Side-chain substitutions in a minibinder directed at a DNA-binding protein

The target is a DNA-binding protein, or possibly one domain of it, with the sequence: MGVGIYAITVQGEAPALHVGAEIGGAKVISIKDISPQLVSAAYLSKQYNLDVKTIRSRLLPINKGTPNKHLYNPEEAERILSLGKQKTGRKRVN

The starting design is a minibinder of 66 residues: QIIRRYIIETDAPIKIGDKDLPLTLFPDDKKSDYYKDAFIEKLPDGKIAITFIGKNGEKITFIPLQ

Computed backbone of the complex, before any changes:
């Protein structure tokens, strides 16, 4: 039933966004949170049973965090980590 | 750096003027001086993006989907 539909991207603190909020003369009537859920190397280490060092090394090109705190899109991470097992390579790994 | 994304529906088109958008998005601040900067840019697909920069580095971008 909405008249306007908008995509909002927020970088930083959470905004005071709620149903009923007034923005530019318009009232918000629905909100869907579609924020990407980035994950840490430690999280992926547990999920794929690989050392954190291996995770950070393999996923360096898709790091979306800082050099000191790597964060990854889990779908992109899965694609790369699955390639590491493309053959019978049960590699290692921890 | 935390990135949050939302799809919202409104009961009217959002308008830009001397009572600009982010005046009501942060609880402590209903005035335009909360935001250090605001700009409009045209995206490659012809849509308009409106971005506000808060005094603490907050960045809020609104893109109409229709």
């Amino acid at each position: 039933m909405g008249v306007g539909i908008y995509a909002i991207t927020v970088q930083g603190e959470a905004p005071a966004l709620h149903v009923g909020a007034e923005i530019g003369g318009a009232k918000v009537i629905s909100i869907k949170d579609i924020s990407p859920q980035l994950v840490s190397a430690a999280y992926l280490s547990k999920q794929y049973n690989l050392d954190v060092k291996t995770i950070r090394s393999r996923l360096l090109p898709i790091n979306k965090g800082t050099p000191n705190k790597h964060l990854y899109n889990p779908e992109e991470a899965e694609r790369i980590l699955s390639l590491g097992k493309q053959k019978t390579g049960r590699k290692r790994v921890n | 750096q935390i990135i949050r994304r939302y799809i919202i529906e409104t009961d009217a088109p959002i308008k830009i003027g001397d009572k600009d958008l982010p005046l009501t998005l942060f609880p402590d601040d209903k005035k335009s001086d909360y935001y250090k900067d605001a700009f409009i840019e045209k995206l490659p697909d012809g849509k308009i993006a409106i971005t506000f920069i808060g005094k603490n580095g907050e960045k809020i971008t609104f893109i109409p989907l229709q």

The site consists of target strands and their adjoining loops. The binder's first strand pairs through its backbone with target Gly4 to Val10 on one side and Ile29 to Ser35 on the other, while its fourth strand follows target Ile5 to Gln11. Its side chains meet nonpolar target residues such as Ile8, Leu17, Ile23 and Ile34. Every structure and binding outcome here is predicted from a modeled interface, not measured. Each candidate is made from, and compared with, the best design so far, called the incumbent.

The first candidate combines I7Q, D11A, P13N and L65W, and it ranks lower. In the incumbent, binder Ile7 lies against target Ala7 and Ile34, Asp11 hydrogen-bonds to the backbone of target Lys27, Pro13 meets target Val3, and Leu65 covers target Ile5 to Ala7. The candidate cannot be placed reliably, and no single substitution can be blamed.

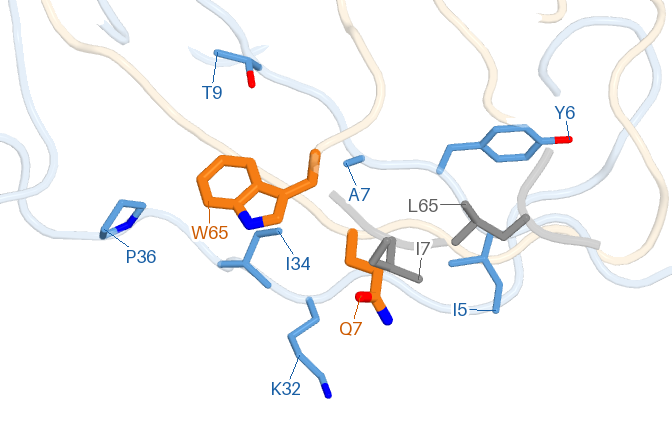
I7Q and L65W near target Ile5, Tyr6, Ala7 and Ile34, with old side chains gray, new ones orange and target residues blue. The close-ups each come from a single predicted structure, whose polar contacts are dashed; a bond that most other predictions lack is treated as absent in the text.

R4L leaves predicted affinity about the same and is not kept. Leucine gives up the arginine's hydrogen bond to the backbone of target Gly12, but still pairs with target Val10, touches Ala14 and now reaches Ser35. The arginine side chain therefore appears dispensable.

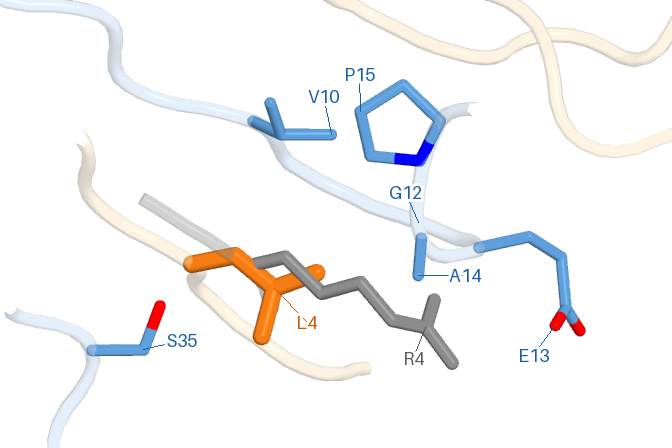
R4L with target Val10, Gly12, Ala14 and Ser35.

With R5T, the ranking is essentially unchanged and the incumbent stays. Threonine loses contact with target Thr9 and part of the backbone bonding to Ser35, yet still rests on target Ile34. A short, branched side chain seems sufficient here.

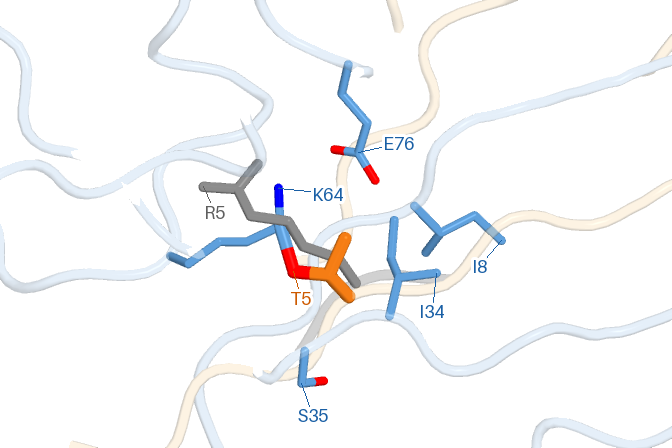
R5T near target Ile8, Ile34 and Ser35, with the old binder laid onto the new pose.

Together, I8Y, T61L, P64V and L65Y are predicted to destabilize the complex. Binder Ile8 normally sits among target Tyr6, Ile8, Leu17, Val28 and Ile31, where tyrosine may be too bulky. However, the other substitutions alter the stretch that follows target Ile5 to Thr9, and no dependable pose is available to separate these effects.

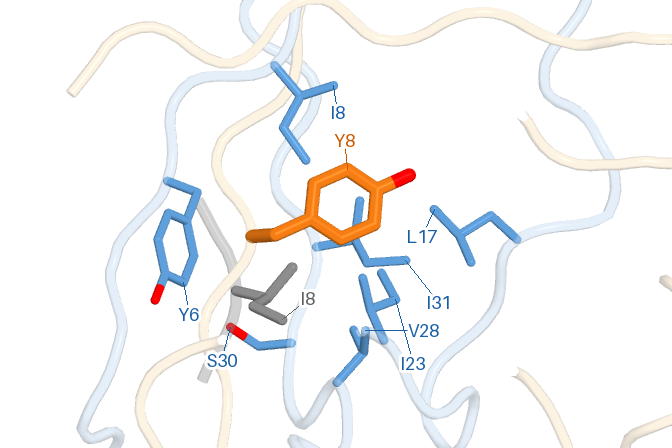
I8Y among target Tyr6, Ile8, Leu17, Val28 and Ile31.

Q66N ranks higher and becomes the incumbent. The binder's terminal glutamine merely leans on target Ile5, whereas asparagine hydrogen-bonds to the backbone of target Val3 and Ile5 and lies against Gly4 and Ile5. The shorter side chain probably holds its amide at a better distance from that backbone. This apparently outweighs nearby losses, including the bond between binder Thr10 and target Val3.

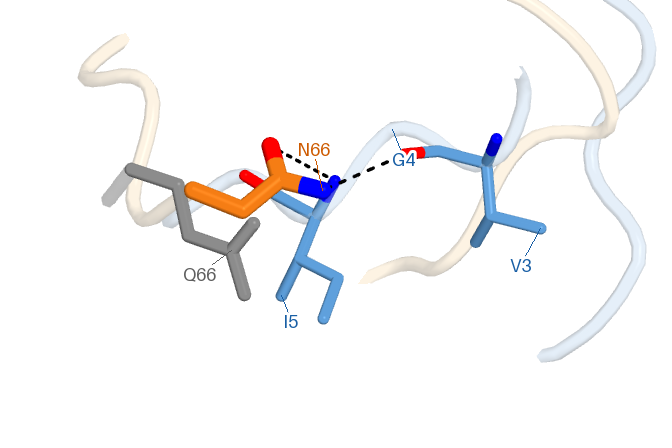
Q66N beside target Val3, Gly4 and Ile5.

Predicted affinity is lower for the candidate carrying Q1M, I3L, R5G and Y6L. Backbone pairing survives at binder positions 5 and 6, but glycine has no side chain to cover target Ile34, and leucine retains target Asp33 while losing Pro15, Leu17 and Ile31. Binder Met1 and Leu3 only graze the target. Reduced nonpolar contact is a plausible cause, although no substitution is tested alone.

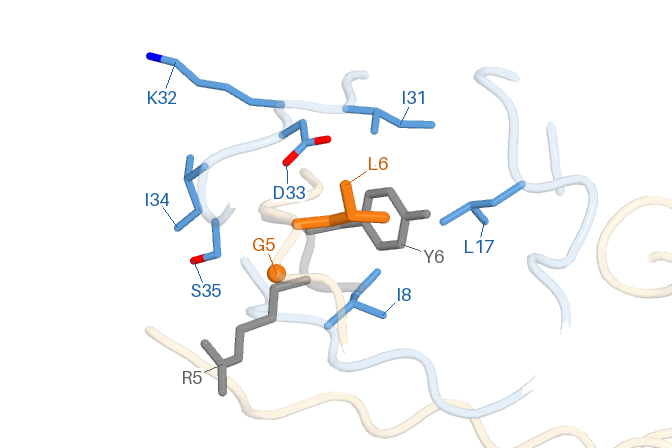
Y6L and R5G with target Leu17, Ile31, Asp33 and Ile34.

The single substitution I60N ranks lower. In the binder's fourth strand, isoleucine rests on target Val10, while asparagine turns to target Gln11 and bonds to its backbone. The pose shifts, and binder Lys59 and Thr61 lose their backbone pairing with target Gln11 and Thr9. The new polar bond seems a poor exchange for a nonpolar contact that may help align the strand.

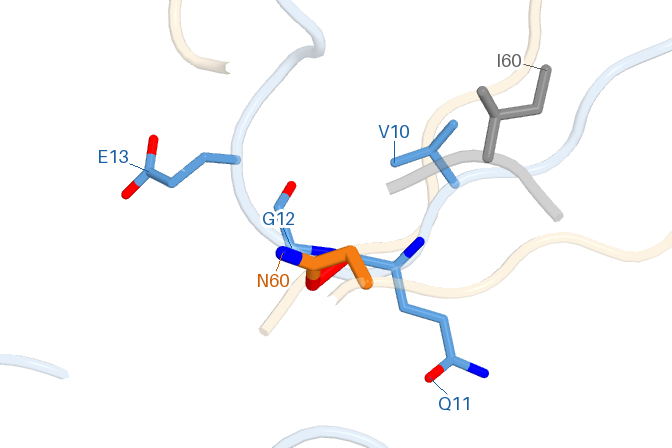
I60N near target Val10 and Gln11, with the old binder laid onto the new pose.

R5E is predicted to destabilize the complex severely. Binder Arg5 pairs with the backbone of target Ile34 and Ser35 and lies across Ile34, but the glutamate variant has no well-defined placement. Since threonine is tolerated, losing the positive charge is unlikely to be the explanation. More probably, a carboxylate is unfavorable against this nonpolar patch, which also adjoins target Asp33.

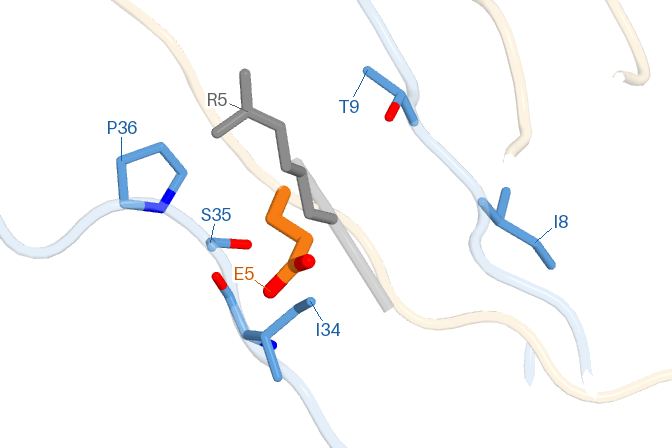
R5E laid onto the earlier design's pose, near target Thr9, Ile34 and Ser35.

A candidate with R4F, R5Q, F26Y and K59F ranks far lower. In the incumbent, binder Arg4 bonds to target Val10 and Gly12, Arg5 covers target Ile34, Phe26 meets target Glu13 and Pro15, and Lys59 pairs with target Gln11. Removing positive charges and adding bulk around the loop bearing target Glu13 may be costly, but without a trustworthy pose the cause stays open.

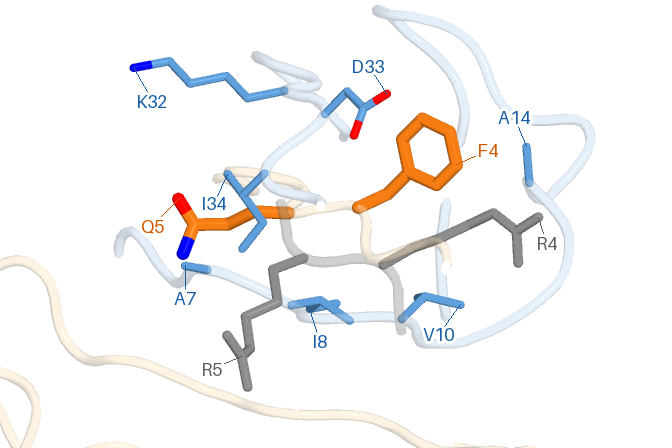
R4F and R5Q with target Val10, Ala14, Asp33 and Ile34.

Y6F makes no appreciable difference to predicted affinity, so tyrosine remains. Phenylalanine keeps target Leu17, Ile31 and Asp33, and trades target Pro15 for Ile8 and Val10. This suggests that the ring does the useful work at binder position 6 and the hydroxyl adds little.

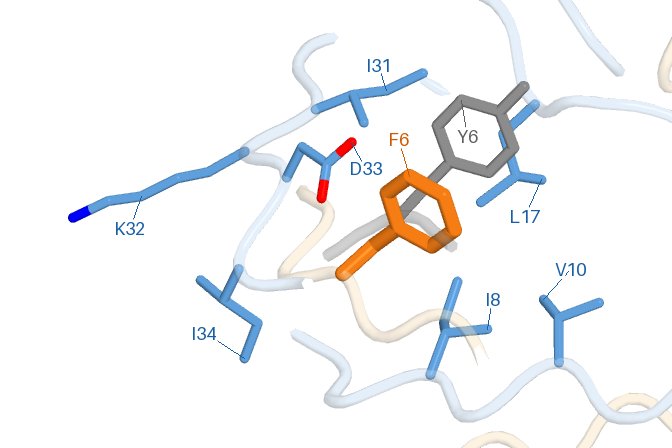
Y6F among target Ile8, Val10, Leu17, Ile31 and Asp33.

The I2E candidate ranks about level with the incumbent and is set aside. The backbone bond from this loop position to target Gly12 disappears, and binder Glu58 comes near the like-charged target Glu13. Neither change registers in the outcome, perhaps because this edge of the interface contributes little.

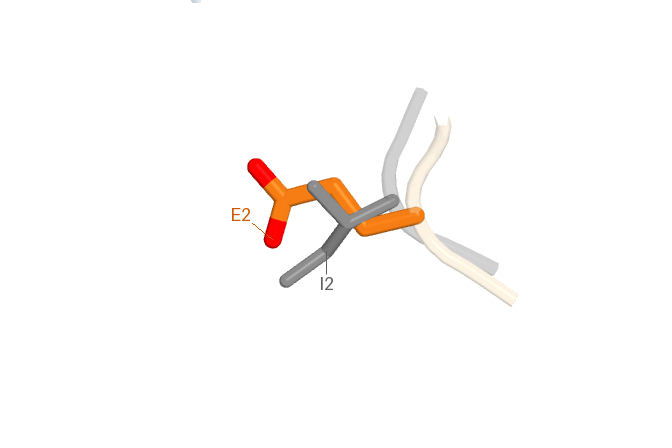
I2E, with no target residue close enough to be drawn.

For L21T, predicted affinity holds roughly steady, and the substitution is not adopted. Leucine in the binder's first helix touches target Ile23, whereas threonine makes no lasting contact. A new backbone bond from binder Thr24 to target Gly24 may compensate, or the leucine contact may simply be minor.

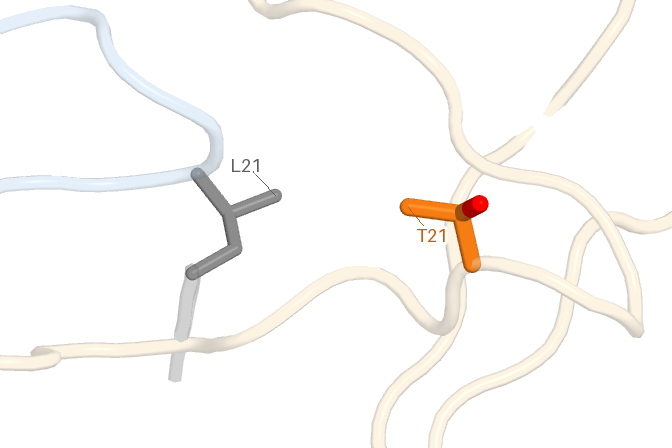
L21T with the old binder laid onto the new pose and no target residue near enough to show.

Combining R5H, T10V, N56K and E58Q gives higher predicted affinity, and all four join Asn66 in the incumbent. Binder His5 keeps its backbone pairing, adds a hydrogen bond to target Thr9, and contacts target Thr9, Ile34 and Ser35. Binder Val10 lacks threonine's side-chain bond to target Gly4, but restores backbone pairing with target Val3 and fits among Gly4, Tyr6, Ala26, Lys27 and Val28 of the target. Binder Lys56 has no persistent contact and Gln58 only brushes target Gln11. Positions 5 and 10 are thus the likelier contributors, though none is isolated and altered charge could also matter.

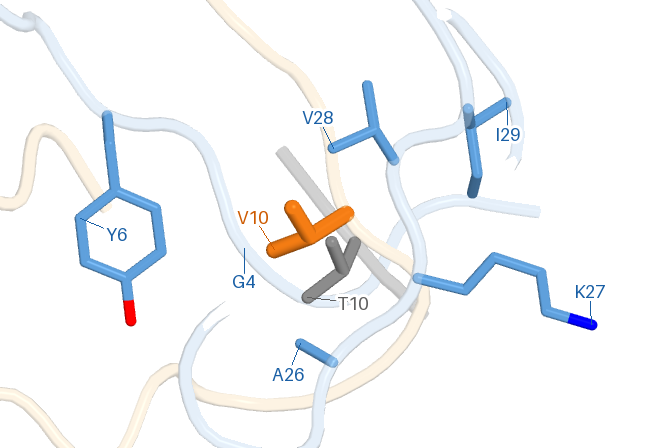
T10V with target Gly4, Tyr6, Ala26, Lys27 and Val28.

H5I is predicted to stabilize the complex further and is carried forward. Isoleucine forgoes the hydrogen bond to target Thr9, preserves the backbone bonds to target Ile34 and Ser35, and lies against Ile34 and Pro36. A branched hydrocarbon favors strand geometry and plausibly suits these nonpolar neighbors better than histidine does.

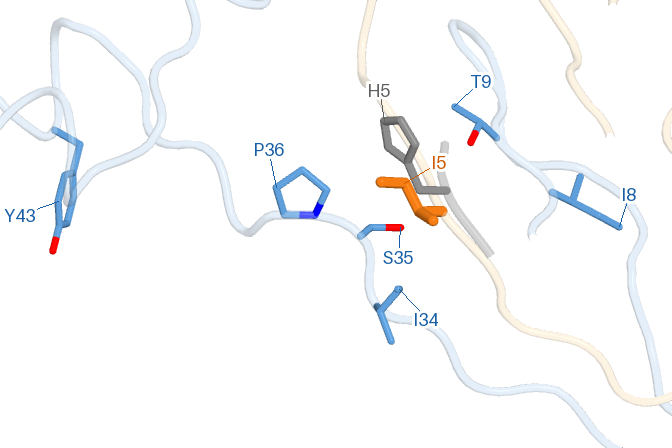
H5I beside target Thr9, Ile34, Ser35 and Pro36.

With V10E, predicted affinity is much lower. Glutamate abandons the valine's niche by target Tyr6, Ala26 and Val28 and makes only glancing contact with target Gly2. The binder shifts, and even its distant Arg4 loses its bonds to target Val10 and Gly12. A site that accepts threonine and valine apparently cannot house a longer, charged side chain.

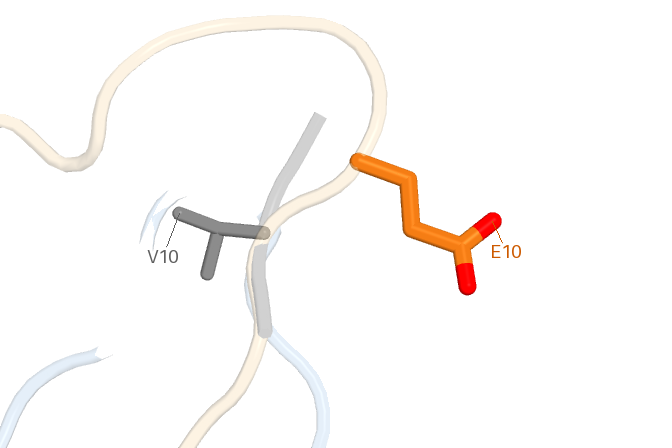
V10E with the old binder laid onto the new pose and no target residue within drawing distance.

R4E ranks far below the incumbent. Binder Arg4 bonds to the backbone of target Gly12 and lies along target Glu13 and Ala14, while the glutamate variant yields no reliable arrangement. Because leucine is tolerated here in the starting design, repulsion from target Glu13 is a more likely cause than the loss of arginine itself.

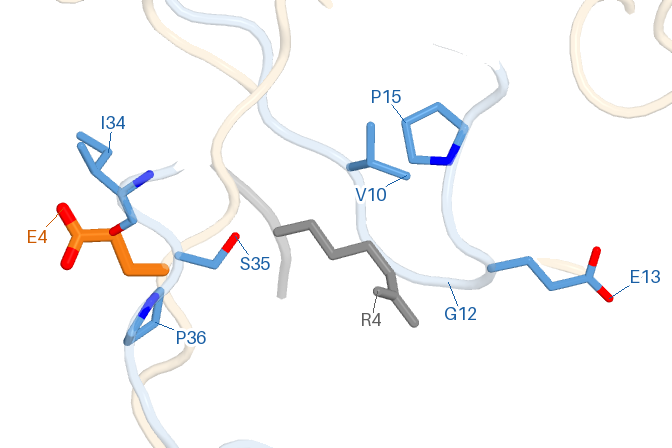
R4E laid onto the earlier design's pose, near target Val10, Gly12 and Glu13.

The best design overall carries R5I, T10V, N56K, E58Q and Q66N. It ranks far higher than the starting design, and its interface is predicted with confidence. Its sequence is: QIIRIYIIEVDAPIKIGDKDLPLTLFPDDKKSDYYKDAFIEKLPDGKIAITFIGKKGQKITFIPLN

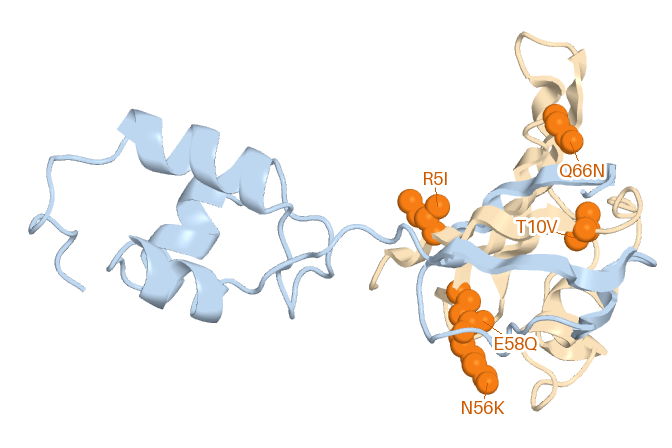
The whole final complex, with the target pale blue, the binder pale orange and the side chains that differ from the start as orange spheres.

Against this target, the predictions favor a binder whose first and fourth strands keep their backbone pairing, supported by well-fitted nonpolar side chains. Binder position 5 does best with isoleucine against target Ile34 and Pro36, position 6 accepts either tyrosine or phenylalanine, and position 10 suits a small branched residue such as valine. Isoleucine is preferred to asparagine at position 60, while asparagine at position 66 can bond to the target backbone. Binder Ile7, Ile8 and Leu65 seem worth retaining, although the evidence comes only from combined substitutions, and positions 2 and 21 appear more permissive. Above all, the predictions disfavor glutamate at binder positions 4, 5 and 10, where it would sit near acidic target residues or against nonpolar surface.